The starting design is an 88-residue helical minibinder directed at a Rha family transcriptional regulator from Enterobacterales. All structures and binding effects described here are computed and would need testing by experiment.

Target sequence: MNRNQLVKLIHVAKRDRKLDDDTYRQFLINYAGVNSTKDMTDQQLQQVLDAMKQLGFKVKSAKPHKITATDAQSKKIRALWLEMADEGYIRDSSERAINAYAHRITGVGRLDWLSTDQASRVIESLKKWQARERKAQSVE

Starting design: SLEAERRARNYVRQIAKLRSKAERAFEKGDLESVLNYYKVAVMWFNPMVEKEKSKVDPETFREIAREAKRTIREAERLAFELEERLRQ

Binder helix 2 lies across the site, with Met43 against target Phe27, Tyr31, Ala51, Gln54 and Leu55, and with Leu35, Tyr38 and Lys39 against target Trp113. Helix 1 offers lysines to target Asp20 and Asp22, while helix 3 meets target Gly109, Arg110 and Trp113. Each variant mutates the binder in the reference, the best design so far, and is compared with it.

## Variant 1: F80E

With F80E, the binder is predicted to bind about as strongly as the starting design. Binder Phe80 rests on target Arg110 and Trp113, whereas glutamate finds no lasting partner. The ring therefore seems dispensable, though the mutation is not kept.

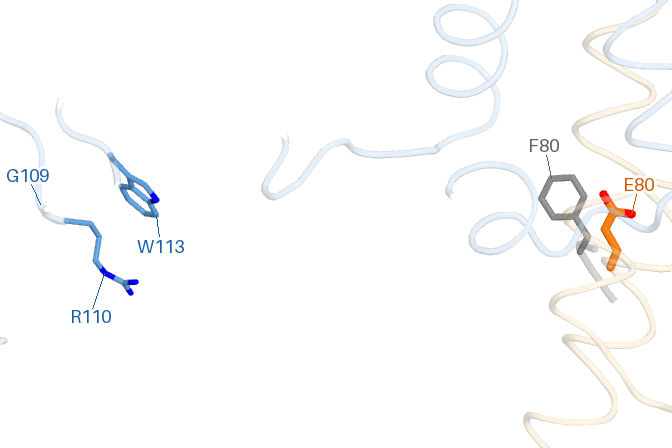
F80E, with the old side chain in gray, the new one in orange, and target Gly109, Arg110 and Trp113 in blue. In every panel, a dashed line is a polar contact in that particular model; the text counts only contacts that most of the models share.

## Variant 2: K21R

Predicted binding deteriorates with K21R. Binder Lys21 forms salt bridges with target Asp20 and Asp22 and a hydrogen bond to Thr23. Arginine preserves the charge, so its bulkier tip may be the difficulty, but the variant cannot be placed reliably enough to tell.

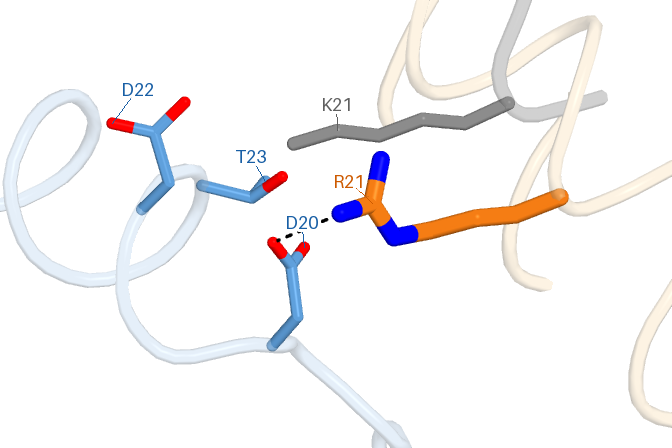
K21R beside target Asp20, Asp22 and Thr23.

## Variant 3: W44F

The predicted effect of W44F on binding is strongly positive. Binder Trp44 lies against target Gln26 and Asn30; phenylalanine keeps these contacts and adds Phe27 and Tyr31. Binder Gln14 also gains a hydrogen bond to target Gln26, and binder Leu18 meets target Thr23. The smaller ring plausibly lets the helices settle closer. This variant becomes the reference.

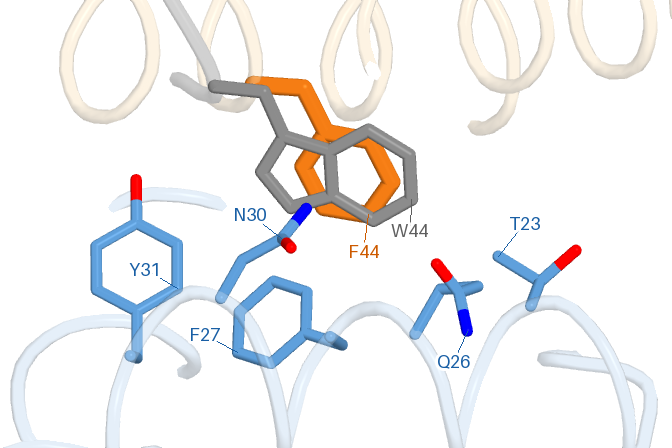
W44F among target Gln26, Phe27, Asn30 and Tyr31.

## Variant 4: E76N and E83H

The computed binding outlook for E76N with E83H is negative. Binder Glu76 leans on target Trp113, and binder Glu83 grazes target Arg110 and Trp113; neither replacement holds a contact. Binder Tyr38 and Lys39 also lose hydrogen bonds to the target backbone, and binder Val42 leaves target Gly107. Helix 3 may help seat helix 2, although the two mutations cannot be judged separately.

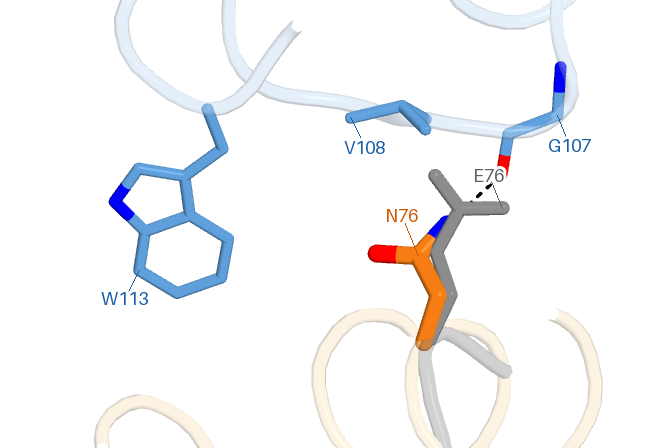
E76N near target Gly107, Val108 and Trp113, with the old binder overlaid on the new pose.

## Variant 5: F44N

The F44N binder is expected to bind much more weakly than the reference. Asparagine removes the ring that contacts target Gln26, Phe27, Asn30 and Tyr31, and no dependable binding arrangement emerges. A small amide is presumably a poor substitute for that nonpolar surface.

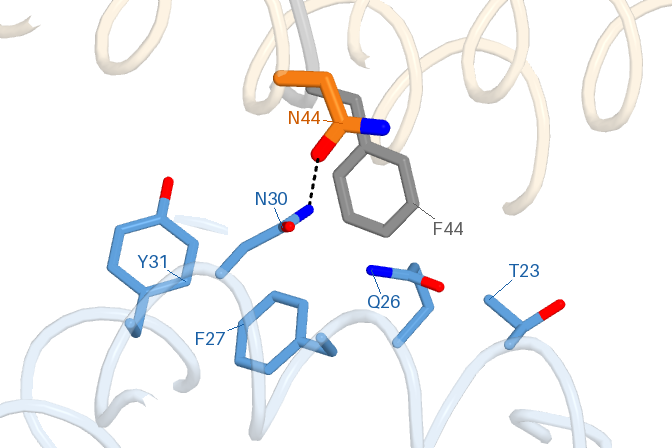
F44N with target Gln26, Phe27, Asn30 and Tyr31.

## Variant 6: F44S

With F44S, modelled binding declines against the reference. Serine hydrogen-bonds to target Asn30 but gives up the packing of the ring. Target Trp113 meanwhile gains a hydrogen bond from binder Glu83 and loses its packing with binder Lys39. The new polar contacts apparently do not repay the loss.

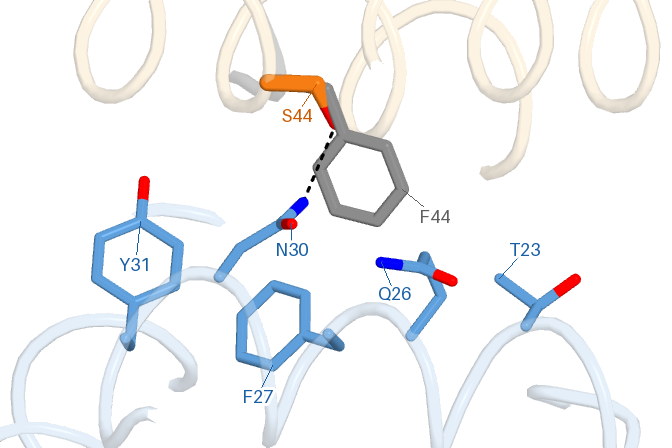
F44S with target Gln26, Phe27, Asn30 and Tyr31.

## Variant 7: K21Q and M43E

Together, K21Q and M43E have a strongly negative effect on predicted binding. Glutamine removes the charge that pairs with target Asp20 and Asp22. Glutamate puts a charge where methionine fills a largely nonpolar patch around target Phe27, Tyr31, Ala51 and Leu55. Either change could be responsible, and the variant's position on the target is too uncertain to distinguish them.

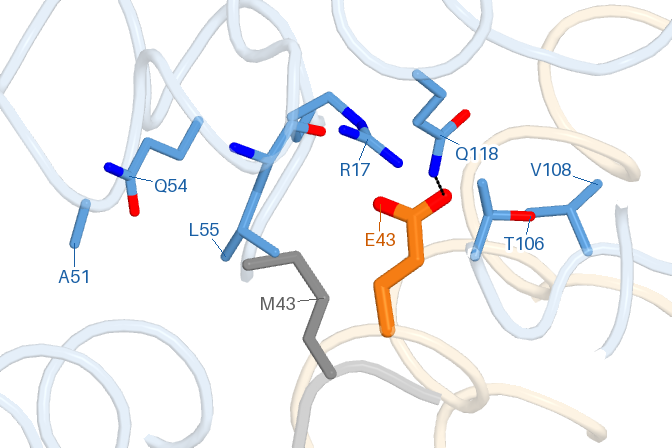
M43E with target residues including Ala51, Gln54 and Leu55.

## Variant 8: P47L

For P47L, the predicted binding outlook is strongly positive. Binder Pro47 contacts target Tyr31, and leucine extends this to Asn30. The binder shifts, bringing its Lys39 onto target Leu55 while giving up hydrogen bonds to target Gln26 and Trp113 and contact with Gly107. The gain may reflect both added packing and the removal of a proline, which tends to distort helices. The reference now carries W44F and P47L.

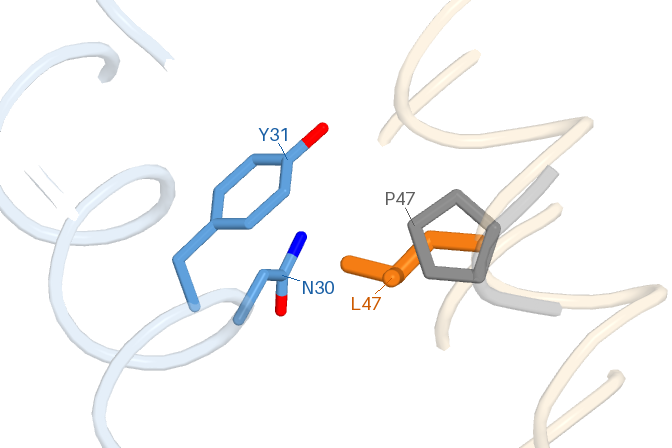
P47L beside target Asn30 and Tyr31, with the old binder overlaid on the new pose.

## Variant 9: F44D

The F44D binder is predicted to bind more weakly than the reference. Aspartate trades packing against target Gln26, Phe27 and Asn30 for a hydrogen bond to Asn30. The binder moves, gaining backbone hydrogen bonds at target Thr106 and Trp113, but its Lys39 leaves target Leu55 and its Lys51 releases target Asn30. Again, polar bonding seems unable to replace the ring.

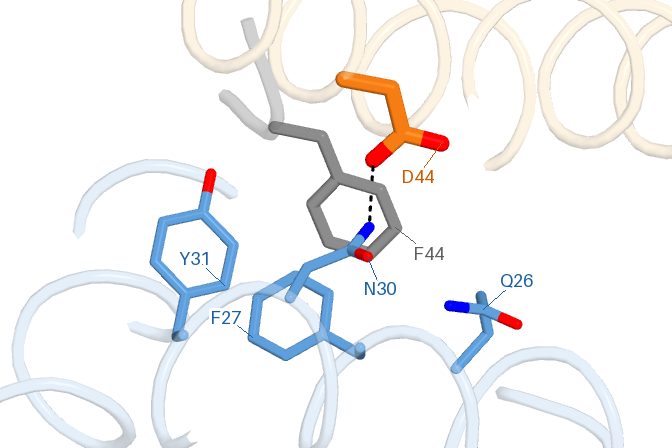
F44D with target Gln26, Phe27, Asn30 and Tyr31.

## Variant 10: N36Y and E83V

Computed binding deteriorates sharply with N36Y and E83V. Binder Asn36 hydrogen-bonds to the backbone of target Arg17, whereas tyrosine lies against target Arg17 and Leu55. The pose changes, and binder Glu32 loses its packing with target Lys18. Binder position 83 has no persistent contact before or after, so the bulk of tyrosine is the likelier cause, though it is not tested alone.

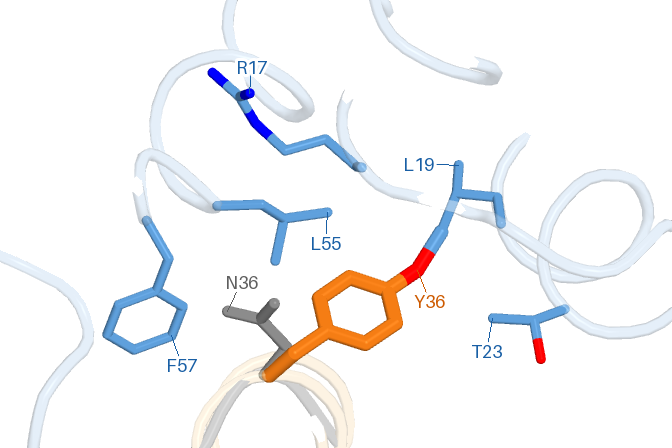
N36Y near target Arg17, Leu19 and Leu55, with the old binder overlaid on the new pose.

## Variant 11: Y11I and L18Q

The expected effect of Y11I with L18Q on binding is strongly negative. Binder Tyr11 brushes target Asn30, and isoleucine loses that touch. Binder Gln18 packs against and hydrogen-bonds to target Thr23, which leucine only skims. However, hydrogen bonds from binder Gln14 to target Asn30 and from binder Tyr37 to target Asp20 disappear. These losses may outweigh the local gain, but neither mutation can be singled out.

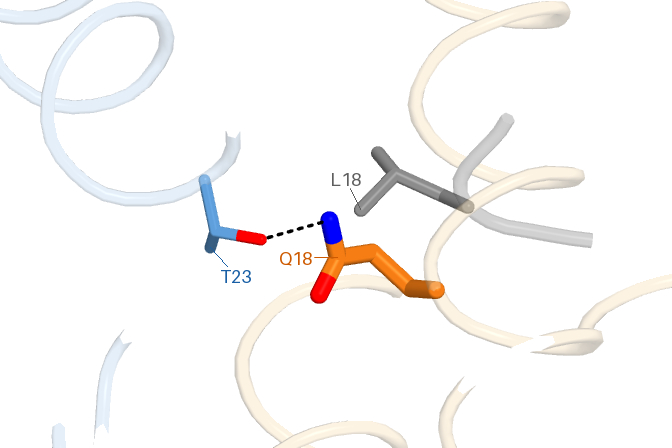
L18Q beside target Thr23.

## Variant 12: D30Y

The modelled binding outlook for D30Y is neutral. Asp30, in a binder loop, makes only glancing contact with target Lys18, and tyrosine makes none that persists. Although the pose shifts, this peripheral position seems to contribute little, and the reference stands.

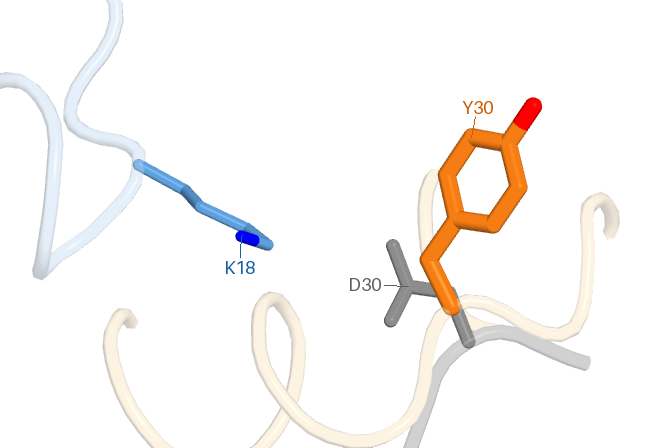
D30Y near target Lys18.

## Variant 13: L86G

With L86G, the binder is expected to bind about as strongly as the reference. Neither residue engages the target. Glycine usually destabilizes a helix, but that may matter little so near the binder's C terminus. The mutation is not retained.

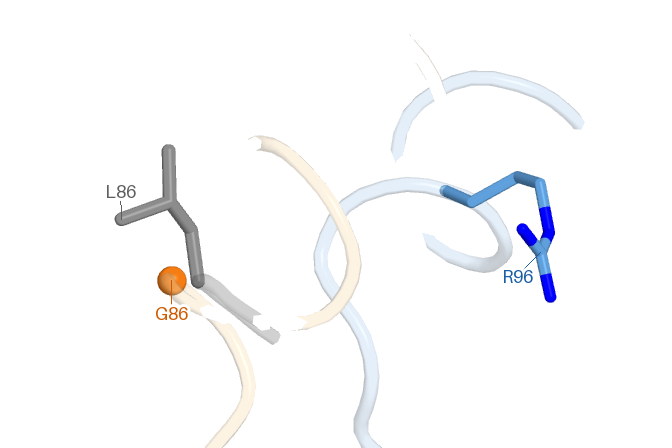
L86G shown with target Arg96.

## Variant 14: L35I and E67Q

Predicted binding holds steady with L35I and E67Q. Binder Ile35 sits against target Trp113, which leucine only grazes, while binder position 67 stays out of contact. In a shifted pose, binder Lys39 hydrogen-bonds to the backbone of target Leu55 and Trp113, and binder Val42 regains target Gly107, but binder Glu32 no longer rests on target Lys18. The added contacts bring no evident benefit, and the reference is unchanged.

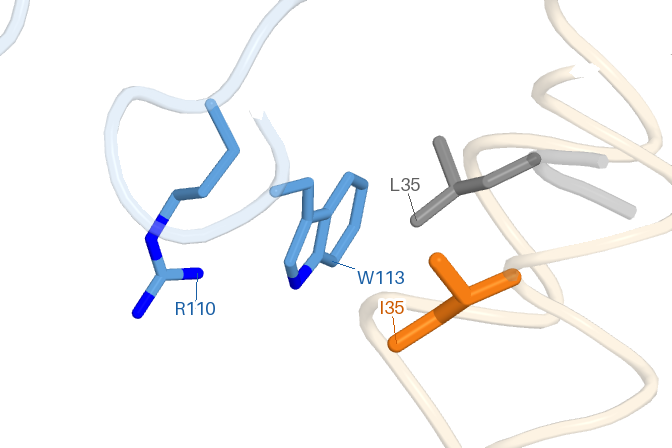
L35I beside target Arg110 and Trp113.

## Variant 15: V40M

The computed effect of V40M on binding is neutral. Binder Val40 contacts target Leu55, and the longer methionine also reaches Thr23 and Phe27. Losses nearby may offset this: target Asp20 loses packing with binder Lys21 and a hydrogen bond from binder Tyr37, and target Lys18 loses packing with binder Glu32. The reference keeps valine.

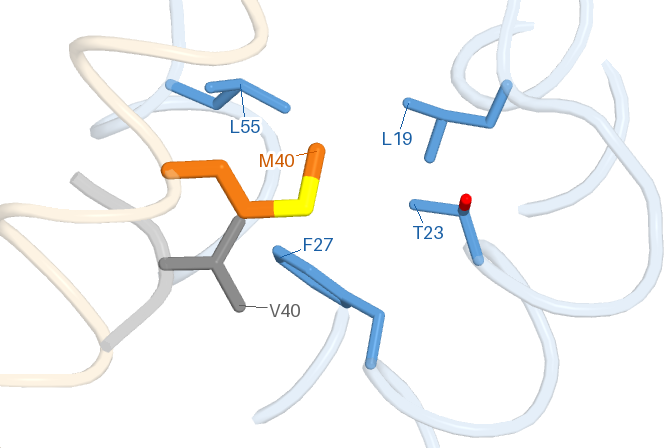
V40M among target Leu19, Thr23, Phe27 and Leu55.

## Variant 16: N36T and V40M

For N36T with V40M, the predicted binding outlook is positive. Threonine exchanges asparagine's hydrogen bond to the target Arg17 backbone for packing against target Leu55. Binder Met40 now reaches target Leu19 as well as Thr23, Phe27 and Leu55. Binder Lys21 keeps only its salt bridges, and binder Glu32 again loses packing with target Lys18.

Because V40M alone is neutral, N36T appears to make the difference, either by itself or by helping methionine fit. Both mutations enter the reference.

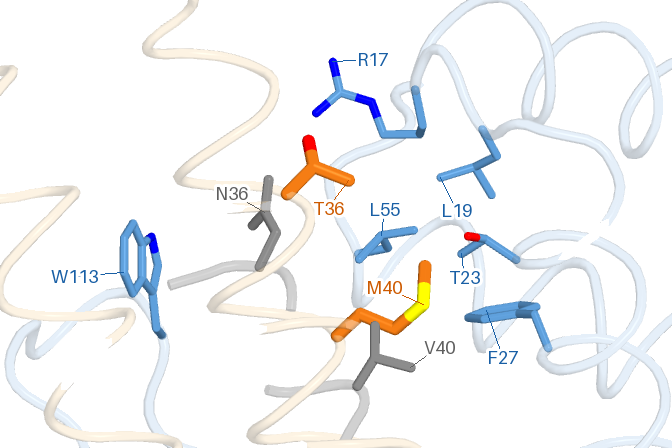
N36T and V40M with target Arg17, Leu19, Thr23, Phe27 and Leu55.

## Variant 17: F44R

The F44R binder is predicted to bind far more weakly than the reference. Binder Phe44 contacts target Phe27 and Asn30, while arginine retains only Asn30. A flexible, charged side chain probably cannot reproduce the packing between the two aromatic rings.

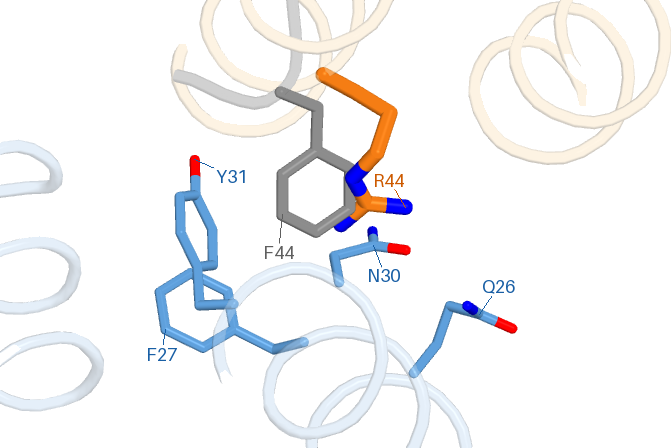
F44R with target Gln26, Phe27, Asn30 and Tyr31.

## Variant 18: K21H and V42L

Modelled binding stays level with K21H and V42L. Histidine replaces the salt bridges to target Asp20 and Asp22 with a hydrogen bond to Thr23. Binder Leu42 reaches target Gly107 and Val108, where valine has no stable contact, and binder Thr36 gains target Arg17. Gains and losses may cancel, or both may be small. Neither mutation is kept.

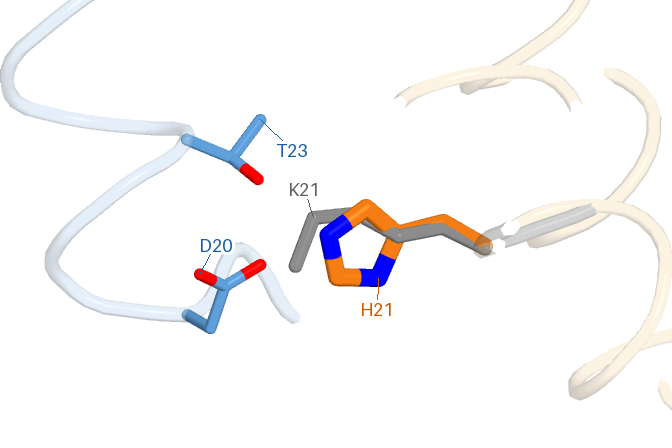
K21H near target Asp20 and Thr23, with the old binder overlaid on the new pose.

## The final design and what the target favors

The best design is variant 16, which carries N36T, V40M, W44F and P47L, all in helix 2. It is predicted to bind much better than the starting design, and its interface is modelled with confidence.

Final design: SLEAERRARNYVRQIAKLRSKAERAFEKGDLESVLTYYKMAVMFFNLMVEKEKSKVDPETFREIAREAKRTIREAERLAFELEERLRQ

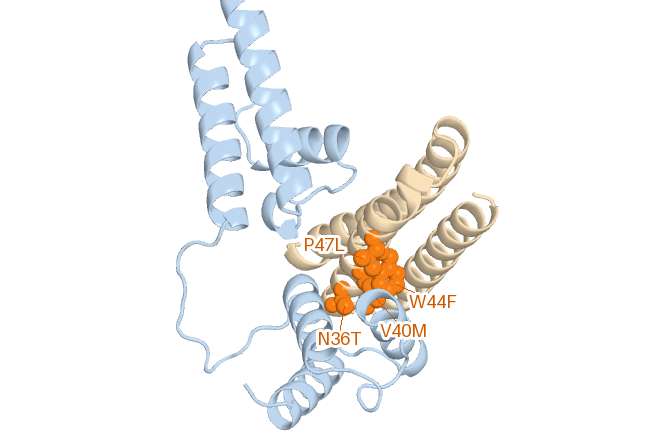
The final complex, with the target in pale blue, the binder in pale orange and the side chains that differ from the start as orange spheres.

The predictions favor a continuous, largely nonpolar face on binder helix 2, covering target Leu19, Phe27, Tyr31 and Leu55. The clearest preferences are phenylalanine at binder position 44, ahead of the larger tryptophan, and leucine over proline at 47. Threonine at 36 paired with methionine at 40 extends this face, which also includes Met43.

Around this core, binder Lys21 pairs with target Asp20 and Asp22, binder Gln14 and Lys51 hydrogen-bond to target Asn30, and binder Leu35, Tyr38 and Lys39 cover target Trp113. The substitutions tried at binder positions 30, 35, 67, 80 and 86 make little predicted difference.

The predictions disfavor polar or charged side chains at binder position 44, even those that form a hydrogen bond, and arginine at 21. They also disfavor four pairs whose members are not tested alone: K21Q with M43E, N36Y with E83V, Y11I with L18Q, and E76N with E83H. Overall, they favor nonpolar side chains sized to fit the center of the site, with the polar contacts at its rim largely preserved.